# Designing a nanobody against holo-[acyl-carrier-protein] synthase

The target is holo-[acyl-carrier-protein] synthase from Betaproteobacteria.

Target sequence: MIVGIGTDVVVIARMRALYDRWGDRLVNRILGEQERQVFQARLGRGQAGLARAVSYLAKRFAAKEAVGKALGCGLSSPMSLHSLQVLNNAAGAPQAVAQKGLASYLSERGLVVHISVSDEQDLAQAFAIVESQPPLSSH

Starting nanobody, numbered sequentially along the chain: EVQLVESGGGLVQAGESLRLSCAASGSISVVFTAGWYRQPPGKQREGVAAITIFGKTYYAESVKGRFAISKANAKNTVYLQMNSLRPEDTAVYYCKVDTLDGIYWGQGTQVTVSS

A model of the two together, with the target as the first chain:
Amino acid sequence: MIVGIGTDVVVIARMRALYDRWGDRLVNRILGEQERQVFQARLGRGQAGLARAVSYLAKRFAAKEAVGKALGCGLSSPMSLHSLQVLNNAAGAPQAVAQKGLASYLSERGLVVHISVSDEQDLAQAFAIVESQPPLSSH
Amino acid sequence: EVQLVESGGGLVQAGESLRLSCAASGSISVVFTAGWYRQPPGKQREGVAAITIFGKTYYAESVKGRFAISKANAKNTVYLQMNSLRPEDTAVYYCKVDTLDGIYWGQGTQVTVSS
């Protein structure tokens, strides 16, 4: 059963302006540890790498806001910018990986988060679905 | 050092409106989320409304359609417009900002709504 949906759009140029002013402090505040590793790898690819790194940052922020909207709490508890990482699976698809208090919150309520992330021209877009599932059996 | 100063609280009758302000003093870095929390008498502090860096807004279900959060970035100020007030809105209202440098809370302003 779907219990929440959320969408978000981030203008990539606005994220770029913040990055130009605040640099790594901004990145560290938005991205979790594994996400930061991906950001830094993209950044290291010269000028084209900067554009891809900023797009990555914008897409991750949009995804976290979309999930917060789908949960109805925004970026307030149980959500925070670091309670969720958006990491690619082996097929390269982005997956929402809940951590800390968010992971407990979702597990206790039998909730699963699905996301879709894309960019088009100057926009980073994210869509999130929260669905309820039967409680997991004890293993 | 950043200090948050709330204003605009007071005593009003049910159905009336108030506008709360939260002004940040000092040099403030990027604000990722600013919001309002409230603590009703004898209850735990609860979230009321929030606004994020790019302007998305979020509301507690009990205040949707009645309250509106906004910000004036040039003034480092966050506002809460509270319309159609009810006695259950009686609480101490706190502003909170989540910045690059950490989380800051205001000292709170009392809102009392009589029936």
């Amino acid at each position: 059963m779907i219990v929440g949906i959320g969408t978000d759009v981030v203008v990539i140029a606005r994220m770029r302006a913040l990055y130009d002013r605040w640099g790594d402090r901004l990145v560290n505040r938005i991205l979790g540890e594994q996400e930061r590793q991906v950001f830094q790898a993209r950044l290291g690819r010269g000028q084209a790498g900067l554009a891809r790194a900023v797009s990555y940052l914008a897409k991750r922020f949009a995804a976290k806001e979309a999930v917060g909207k789908a949960l109805g709490c925004g970026l307030s508890s149980p959500m925070s910018l670091h309670s969720l990482q958006v990491l690619n699976n082996a097929a390269g698809a982005p997956q929402a990986v809940a951590q800390k208090g968010l992971a407990s919150y979702l597990s206790e309520r039998g909730l699963v988060v699905h996301i879709s992330v894309s960019d088009e021209q100057d926009l980073a877009q994210a869509f999130a679905i929260v669905e309820s599932q039967p409680p997991l059996s004890s293993h | 050092e950043v200090q948050l100063v709330e204003s605009g609280g007071g005593l009003v009758q049910a159905g009336e409106s108030l506008r709360l302000s939260c002004a940040a003093s000092g040099s403030i870095s990027v604000v990722f989320t600013a919001g309002w929390y409230r603590q009703p008498p004898g209850k735990q502090r609860e979230g009321v409304a929030a606004i994020t860096i790019f302007g998305k807004t979020y509301y507690a279900e009990s205040v949707k359609g009645r309250f509106a959060i906004s910000k004036a970035n040039a003034k480092n100020t966050v506002y809460l417009q509270m319309n159609s007030l009810r006695p259950e809105d009686t609480a101490v209202y706190y502003c909170k900002v989540d910045t690059l440098d950490g989380i800051y809370w205001g000292q709170g302003t009392q809102v009392t709504v009589s029936s």

Every structure and outcome here reflects a computational model's view of the interface, not a laboratory measurement.

## The hydrophobic patches and their charged edges

What happens with Phe54Ile/Leu100Gln/Asp101Ala? The binder's Phe54, in CDR2, rests against target Val10, Arg14, Met15, Leu18 and Phe61. In CDR3, Leu100 touches target Trp22, Arg25 and Arg29, and Asp101 forms a salt bridge with Arg25.

Prediction: The modelled interaction gets much weaker than in the starting design, which remains the template. No reliable pose emerges, plausibly because hydrophobic surface and a charge pair disappear together.

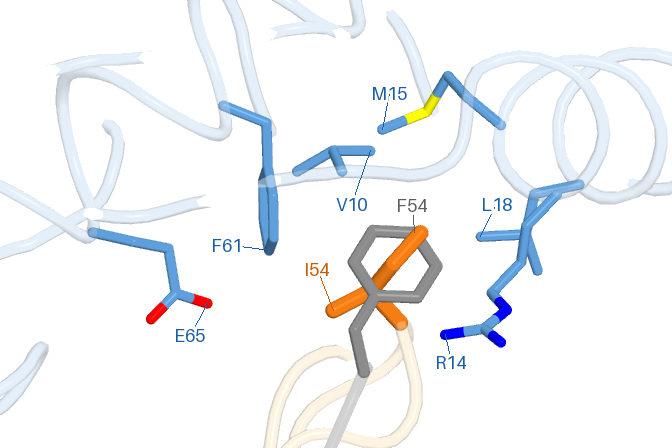
Phe54Ile, with the old side chain gray, the new one orange, and target residues including Val10, Met15, Leu18 and Phe61 blue. These views use one predicted model apiece and draw its polar contacts as dashes; the text counts only contacts that most of the models share.

How does Lys56Ser/Asp98Glu/Thr99Asp fare? Lys56 in CDR2 pairs with target Asp8, while in CDR3 Asp98 pairs with target Arg29 and Thr99 only grazes it.

Prediction: The predicted effect is positive, and this candidate becomes the template. Ser56 hydrogen-bonds to target Asp8 and Lys69. Glu98 keeps the salt bridge and lies against target Arg29, with which Asp99 forms a backbone hydrogen bond. Serine may relieve repulsion from Lys69, and extra negative charge probably suits the arginine.

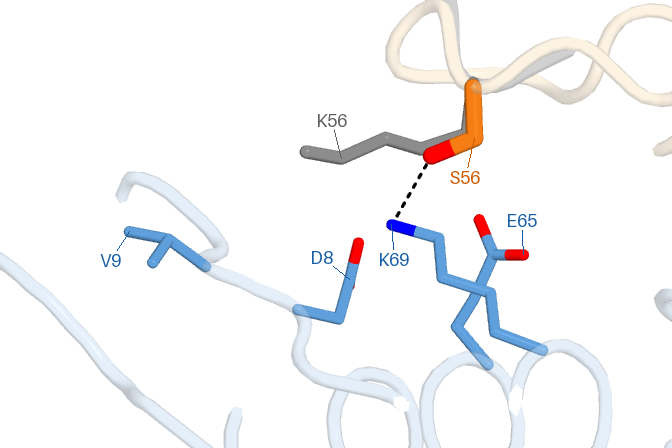
Lys56Ser beside target Asp8, Glu65 and Lys69.

What does Ser29Asn/Val30Lys/Tyr58Phe do? Ser29 and Val30 in CDR1 lean on target Trp22. Tyr58 in CDR2 hydrogen-bonds to target Glu65 and touches Lys69 and Gly74.

Prediction: The mutations are predicted to diminish binding. Asn29 hardly reaches the tryptophan, Phe58 retains only target Gly74, and binder Thr52 loses target Glu65. Lys30 lands near target Arg25, so repulsion likely contributes.

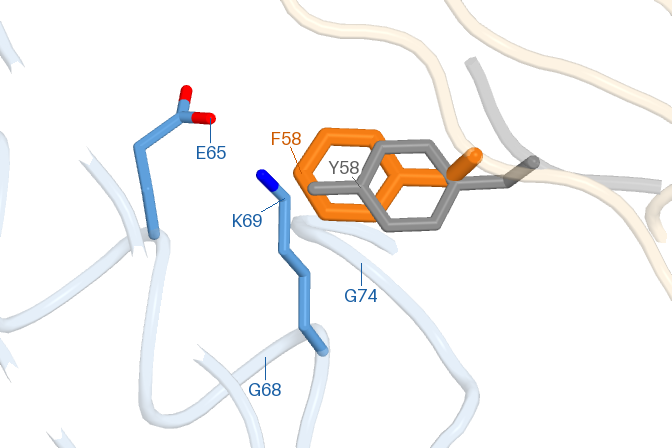
Tyr58Phe near target Glu65, Lys69 and Gly74.

## Around target Trp22, Leu26 and Arg29

What follows from Ser29Val/Phe32Tyr/Leu100Phe? Ser29 touches target Trp22, and Phe32 in CDR1 sits among target Leu26, Arg29, Ile30, Phe61 and Leu81. Leu100 meets target Trp22, Arg25, Leu26 and Arg29.

Prediction: A large predicted loss results, with no dependable pose. A hydroxyl in mostly nonpolar surroundings, or crowding by the new ring, could be responsible.

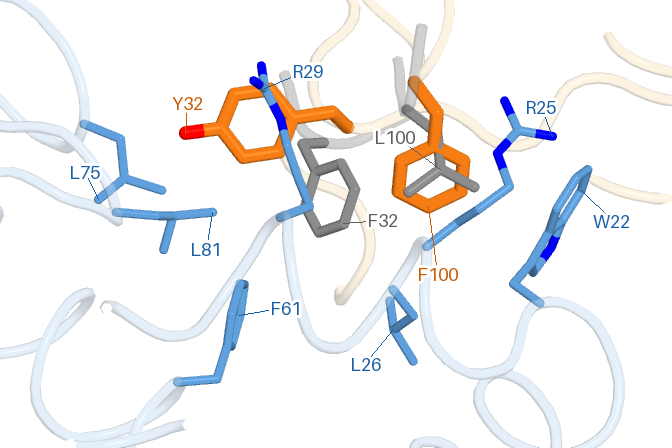
Phe32Tyr/Leu100Phe among target Trp22, Leu26, Arg29 and Leu81.

How does Phe32Tyr/Ser56His/Tyr58Leu compare? Phe32 occupies that same patch, Ser56 hydrogen-bonds to target Asp8 and Lys69, and Tyr58 to target Glu65.

Prediction: This candidate is predicted to destabilize the complex greatly. The binder shifts, Tyr32 has no lasting contact, His56 bonds only to target Asp8, and Leu58 touches target Lys69 and Gly74. Both Tyr32 candidates fare poorly, which suggests the hydroxyl is unwelcome, although neither isolates it.

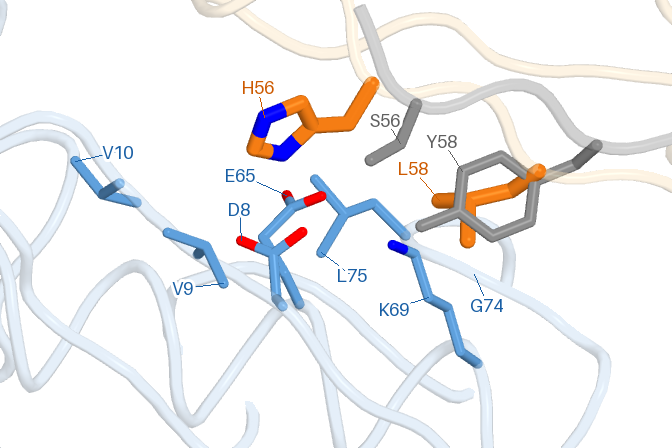
Ser56His/Tyr58Leu near target Asp8, Glu65, Lys69 and Gly74.

What comes of Phe32Leu/Ile53Val/Ile103Thr? Phe32 fills the patch around target Leu26, Ile53 in CDR2 touches target Leu18 and Phe61, and Ile103 in CDR3 has no regular partner.

Prediction: The modelled interaction gets stronger, making this the template. Leu32 keeps only target Arg29, which Thr103 brushes. Val53 retains target Leu18, and both it and Phe54 gain backbone hydrogen bonds with target Arg14. Framework Tyr37 reaches target Ser76. Smaller side chains may let the binder settle differently, offsetting lost hydrogen bonds to target Glu65.

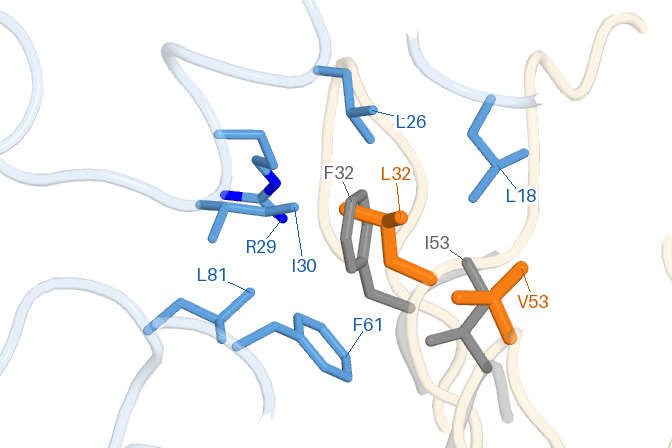
Phe32Leu/Ile53Val with target Leu18, Leu26, Arg29 and Phe61.

## The target's Gly72 loop and the helix beside it

What is the effect of Tyr58Pro/Leu100Gln/Gly102Asn? Tyr58 now lies along target Lys69, Gly72, Cys73 and Gly74, hydrogen-bonding to the Gly72 backbone. In CDR3, Leu100 covers the target's Trp22 patch and Gly102 skims target Arg29.

Prediction: The predicted effect is strongly negative, and no trustworthy pose appears. Proline may distort the binder's backbone, while glutamine puts a polar group where leucine supplies nonpolar contact.

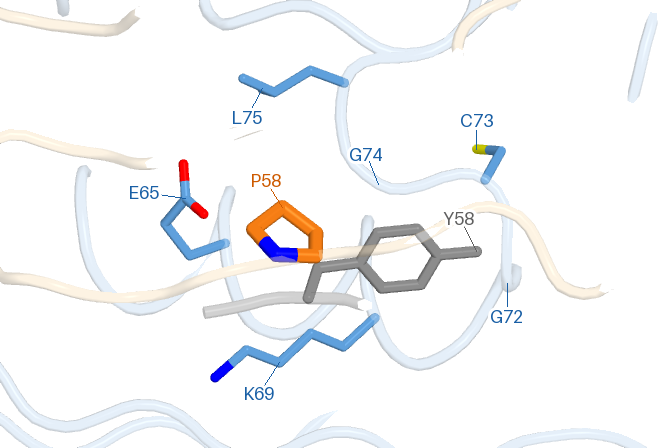
Tyr58Pro beside target Lys69, Gly72, Cys73 and Gly74.

What happens with Thr33Val/Gly55Asp/Tyr58Ala? Thr33 in CDR1 scarcely reaches target Leu75, Gly55 in CDR2 has no consistent contact, and Tyr58 lines the target's Gly72 loop.

Prediction: The mutations are predicted to boost binding and join the template. Val33 nestles against target Leu75 and Leu81, Asp55 forms a salt bridge with target Arg14, and Ala58 touches target Cys73. Hydrogen bonds also form from Tyr37 to the target's Ser77 backbone, and from Thr52 and Ser56 to target Glu65. Better hydrophobic and charge matching probably outweighs the lost ring.

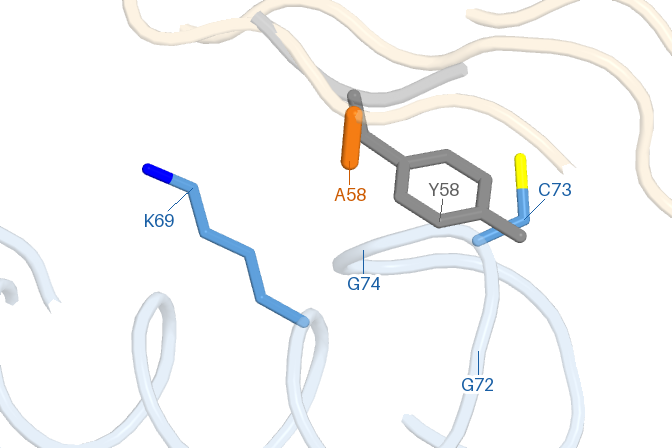
Tyr58Ala beside target Lys69, Gly72, Cys73 and Gly74.

How does Thr52Tyr/Thr57Arg/Asp99Glu fare? In CDR2, Thr52 touches target Phe61 and hydrogen-bonds to Glu65, while Thr57 grazes target Lys69. Asp99 has a backbone hydrogen bond with target Arg29.

Prediction: The result is a predicted loss. Arg57 and Glu99 behave like their predecessors, but Tyr52 touches target Glu65 without the hydrogen bond, and Tyr37 releases target Ser76 and Ser77. Tyrosine may be too bulky at position 52.

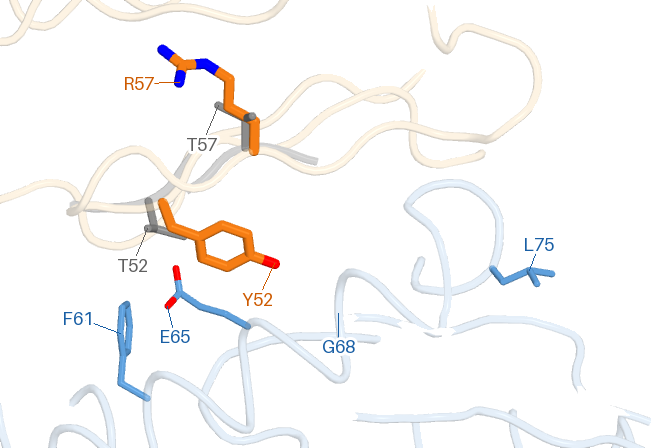
Thr52Tyr/Thr57Arg near target Phe61, Glu65 and Leu75.

## The helical face from target Arg14 to Arg29

What does Val53Ile/Thr57Asp/Asp99Lys do? Val53 touches target Leu18 and has a backbone hydrogen bond with Arg14. Thr57 brushes target Lys69, and Asp99 has its backbone bond with target Arg29.

Prediction: The modelled interaction gets far weaker. The binder adopts another pose, with Ile53 at target Trp22 and Arg29, and Asp57 and Lys99 disengaged. Since earlier templates tolerate Ile53, the charge changes are likelier causes, particularly lysine near the target's arginine.

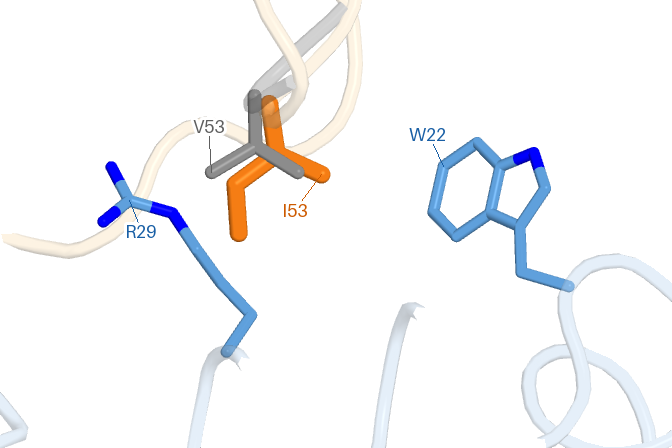
Val53Ile near target Trp22 and Arg29, with the old binder overlaid on the new pose.

What follows from Val30Phe/Leu32Asn/Gly102Asn? Val30 rests on target Trp22 and Leu32 on target Arg29, with which Gly102 now forms a backbone hydrogen bond.

Prediction: These mutations are predicted to diminish binding sharply. Phe30 spreads over target Leu18, Trp22 and Leu26, but both asparagines make only glancing contact. The larger ring apparently cannot compensate for a polar residue at position 32 and the missing backbone bond.

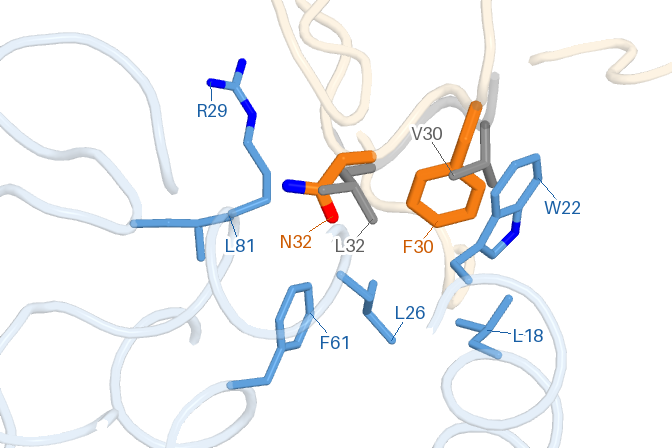
Val30Phe/Leu32Asn among target Leu18, Trp22, Leu26 and Arg29.

How does Leu32Phe/Phe54Thr/Asp55Phe compare? Leu32 touches target Arg29, Phe54 covers target Val10, Arg14, Met15, Leu18 and Phe61, and Asp55 pairs with target Arg14.

Prediction: There is a large predicted loss. Phe32 regains its broad contacts, but Thr54 gives up target Met15 and Leu18 while hydrogen-bonding to Glu65. Phe55 lies against target Arg14 without a salt bridge. The lost hydrophobic cover and charge pair are the likely costs.

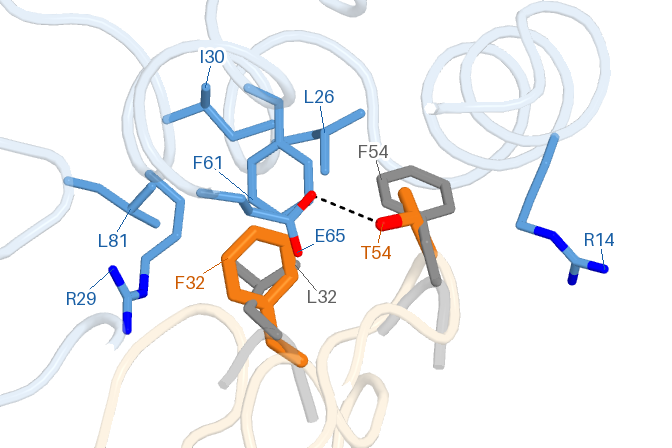
Leu32Phe/Phe54Thr with target Arg14, Leu26, Arg29, Phe61 and Glu65.

What comes of Thr52Ser/Phe54Leu/Asp99Glu? Thr52 contacts target Phe61 and Glu65, Phe54 fills the patch around target Met15, and Asp99 has its backbone bond with target Arg29.

Prediction: The predicted effect is negative. Most contacts survive, but Leu54 misses target Met15, Val53 loses its bond with target Arg14, and Glu98 its salt bridge with target Arg29. Leucine may fill the patch less completely than phenylalanine.

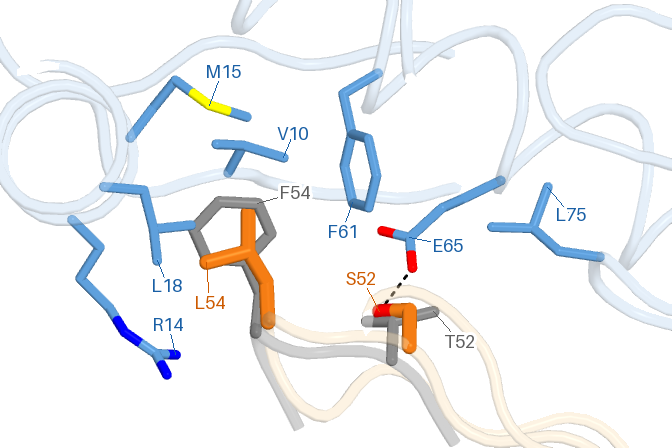
Thr52Ser/Phe54Leu near target Met15, Leu18, Phe61 and Glu65.

What is the effect of Ala50Val/Phe54Asn/Asp101Lys? Ala50 in CDR2 skims target Cys73 and Leu75, Phe54 occupies its hydrophobic patch, and Asp101 pairs with target Arg25.

Prediction: The candidate is predicted to destabilize the complex severely. In a different pose, Val50 has no stable partner, Asn54 meets target Arg25, and Lys101 pairs with target Asp8 and touches Phe61. Removing the ring while reversing a charge probably undermines the original orientation.

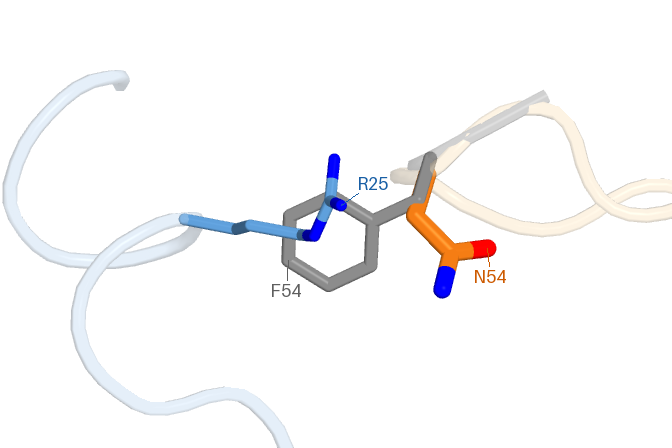
Phe54Asn near target Arg25, with the old binder overlaid on the new pose.

What happens with Leu32Ile/Val33Gly/Leu100Pro? Leu32 touches target Arg29, Val33 meets target Leu75 and Leu81, and Leu100 covers target Trp22, Arg25 and Leu26.

Prediction: The modelled interaction gets much weaker. Ile32 and Pro100 keep the same partners, but Gly33 loses contact and the binder shifts. Glycine's missing side chain and proline's backbone constraint may both contribute.

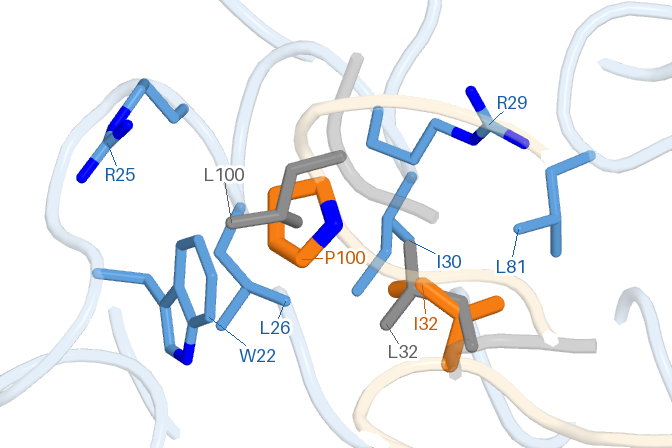
Leu32Ile/Leu100Pro among target Trp22, Arg25, Leu26 and Arg29.

## The whole interface

The best design carries Phe32Leu/Thr33Val/Ile53Val/Gly55Asp/Lys56Ser/Tyr58Ala/Asp98Glu/Thr99Asp/Ile103Thr. It shows a large predicted gain over the start, with a confidently modelled interface.

Final sequence: EVQLVESGGGLVQAGESLRLSCAASGSISVVLVAGWYRQPPGKQREGVAAITVFDSTAYAESVKGRFAISKANAKNTVYLQMNSLRPEDTAVYYCKVEDLDGTYWGQGTQVTVSS

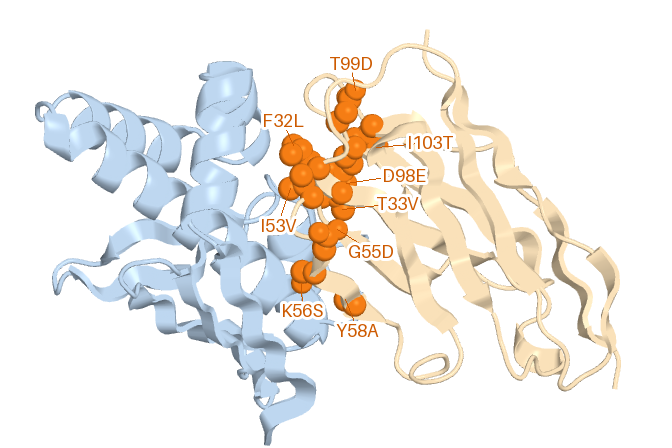
The final complex, with the target pale blue, the binder pale orange, and side chains that differ from the start as orange spheres.

Because every candidate combines mutations, preferences at single positions are inferences. The predictions favor hydrophobic anchors: Phe54 on the target's Met15 and Phe61 patch, Val30 and Leu100 around target Trp22, and Val33 against target Leu75 and Leu81. Binder position 32 accommodates leucine or phenylalanine.

Around these anchors, they favor acidic residues facing arginines, with Asp55, Glu98 and Asp101 meeting target Arg14, Arg29 and Arg25 respectively. Small hydroxyl side chains at binder positions 52 and 56 suit the area around target Glu65, framework Tyr37 holds target Ser76 and Ser77, and position 58 needs no ring.

The predictions disfavor candidates with smaller or polar replacements for Phe54, polar residues at binder positions 32 or 100, bulk at 52, glycine at 33, proline at 58 or 100, or lysines facing the target's arginines.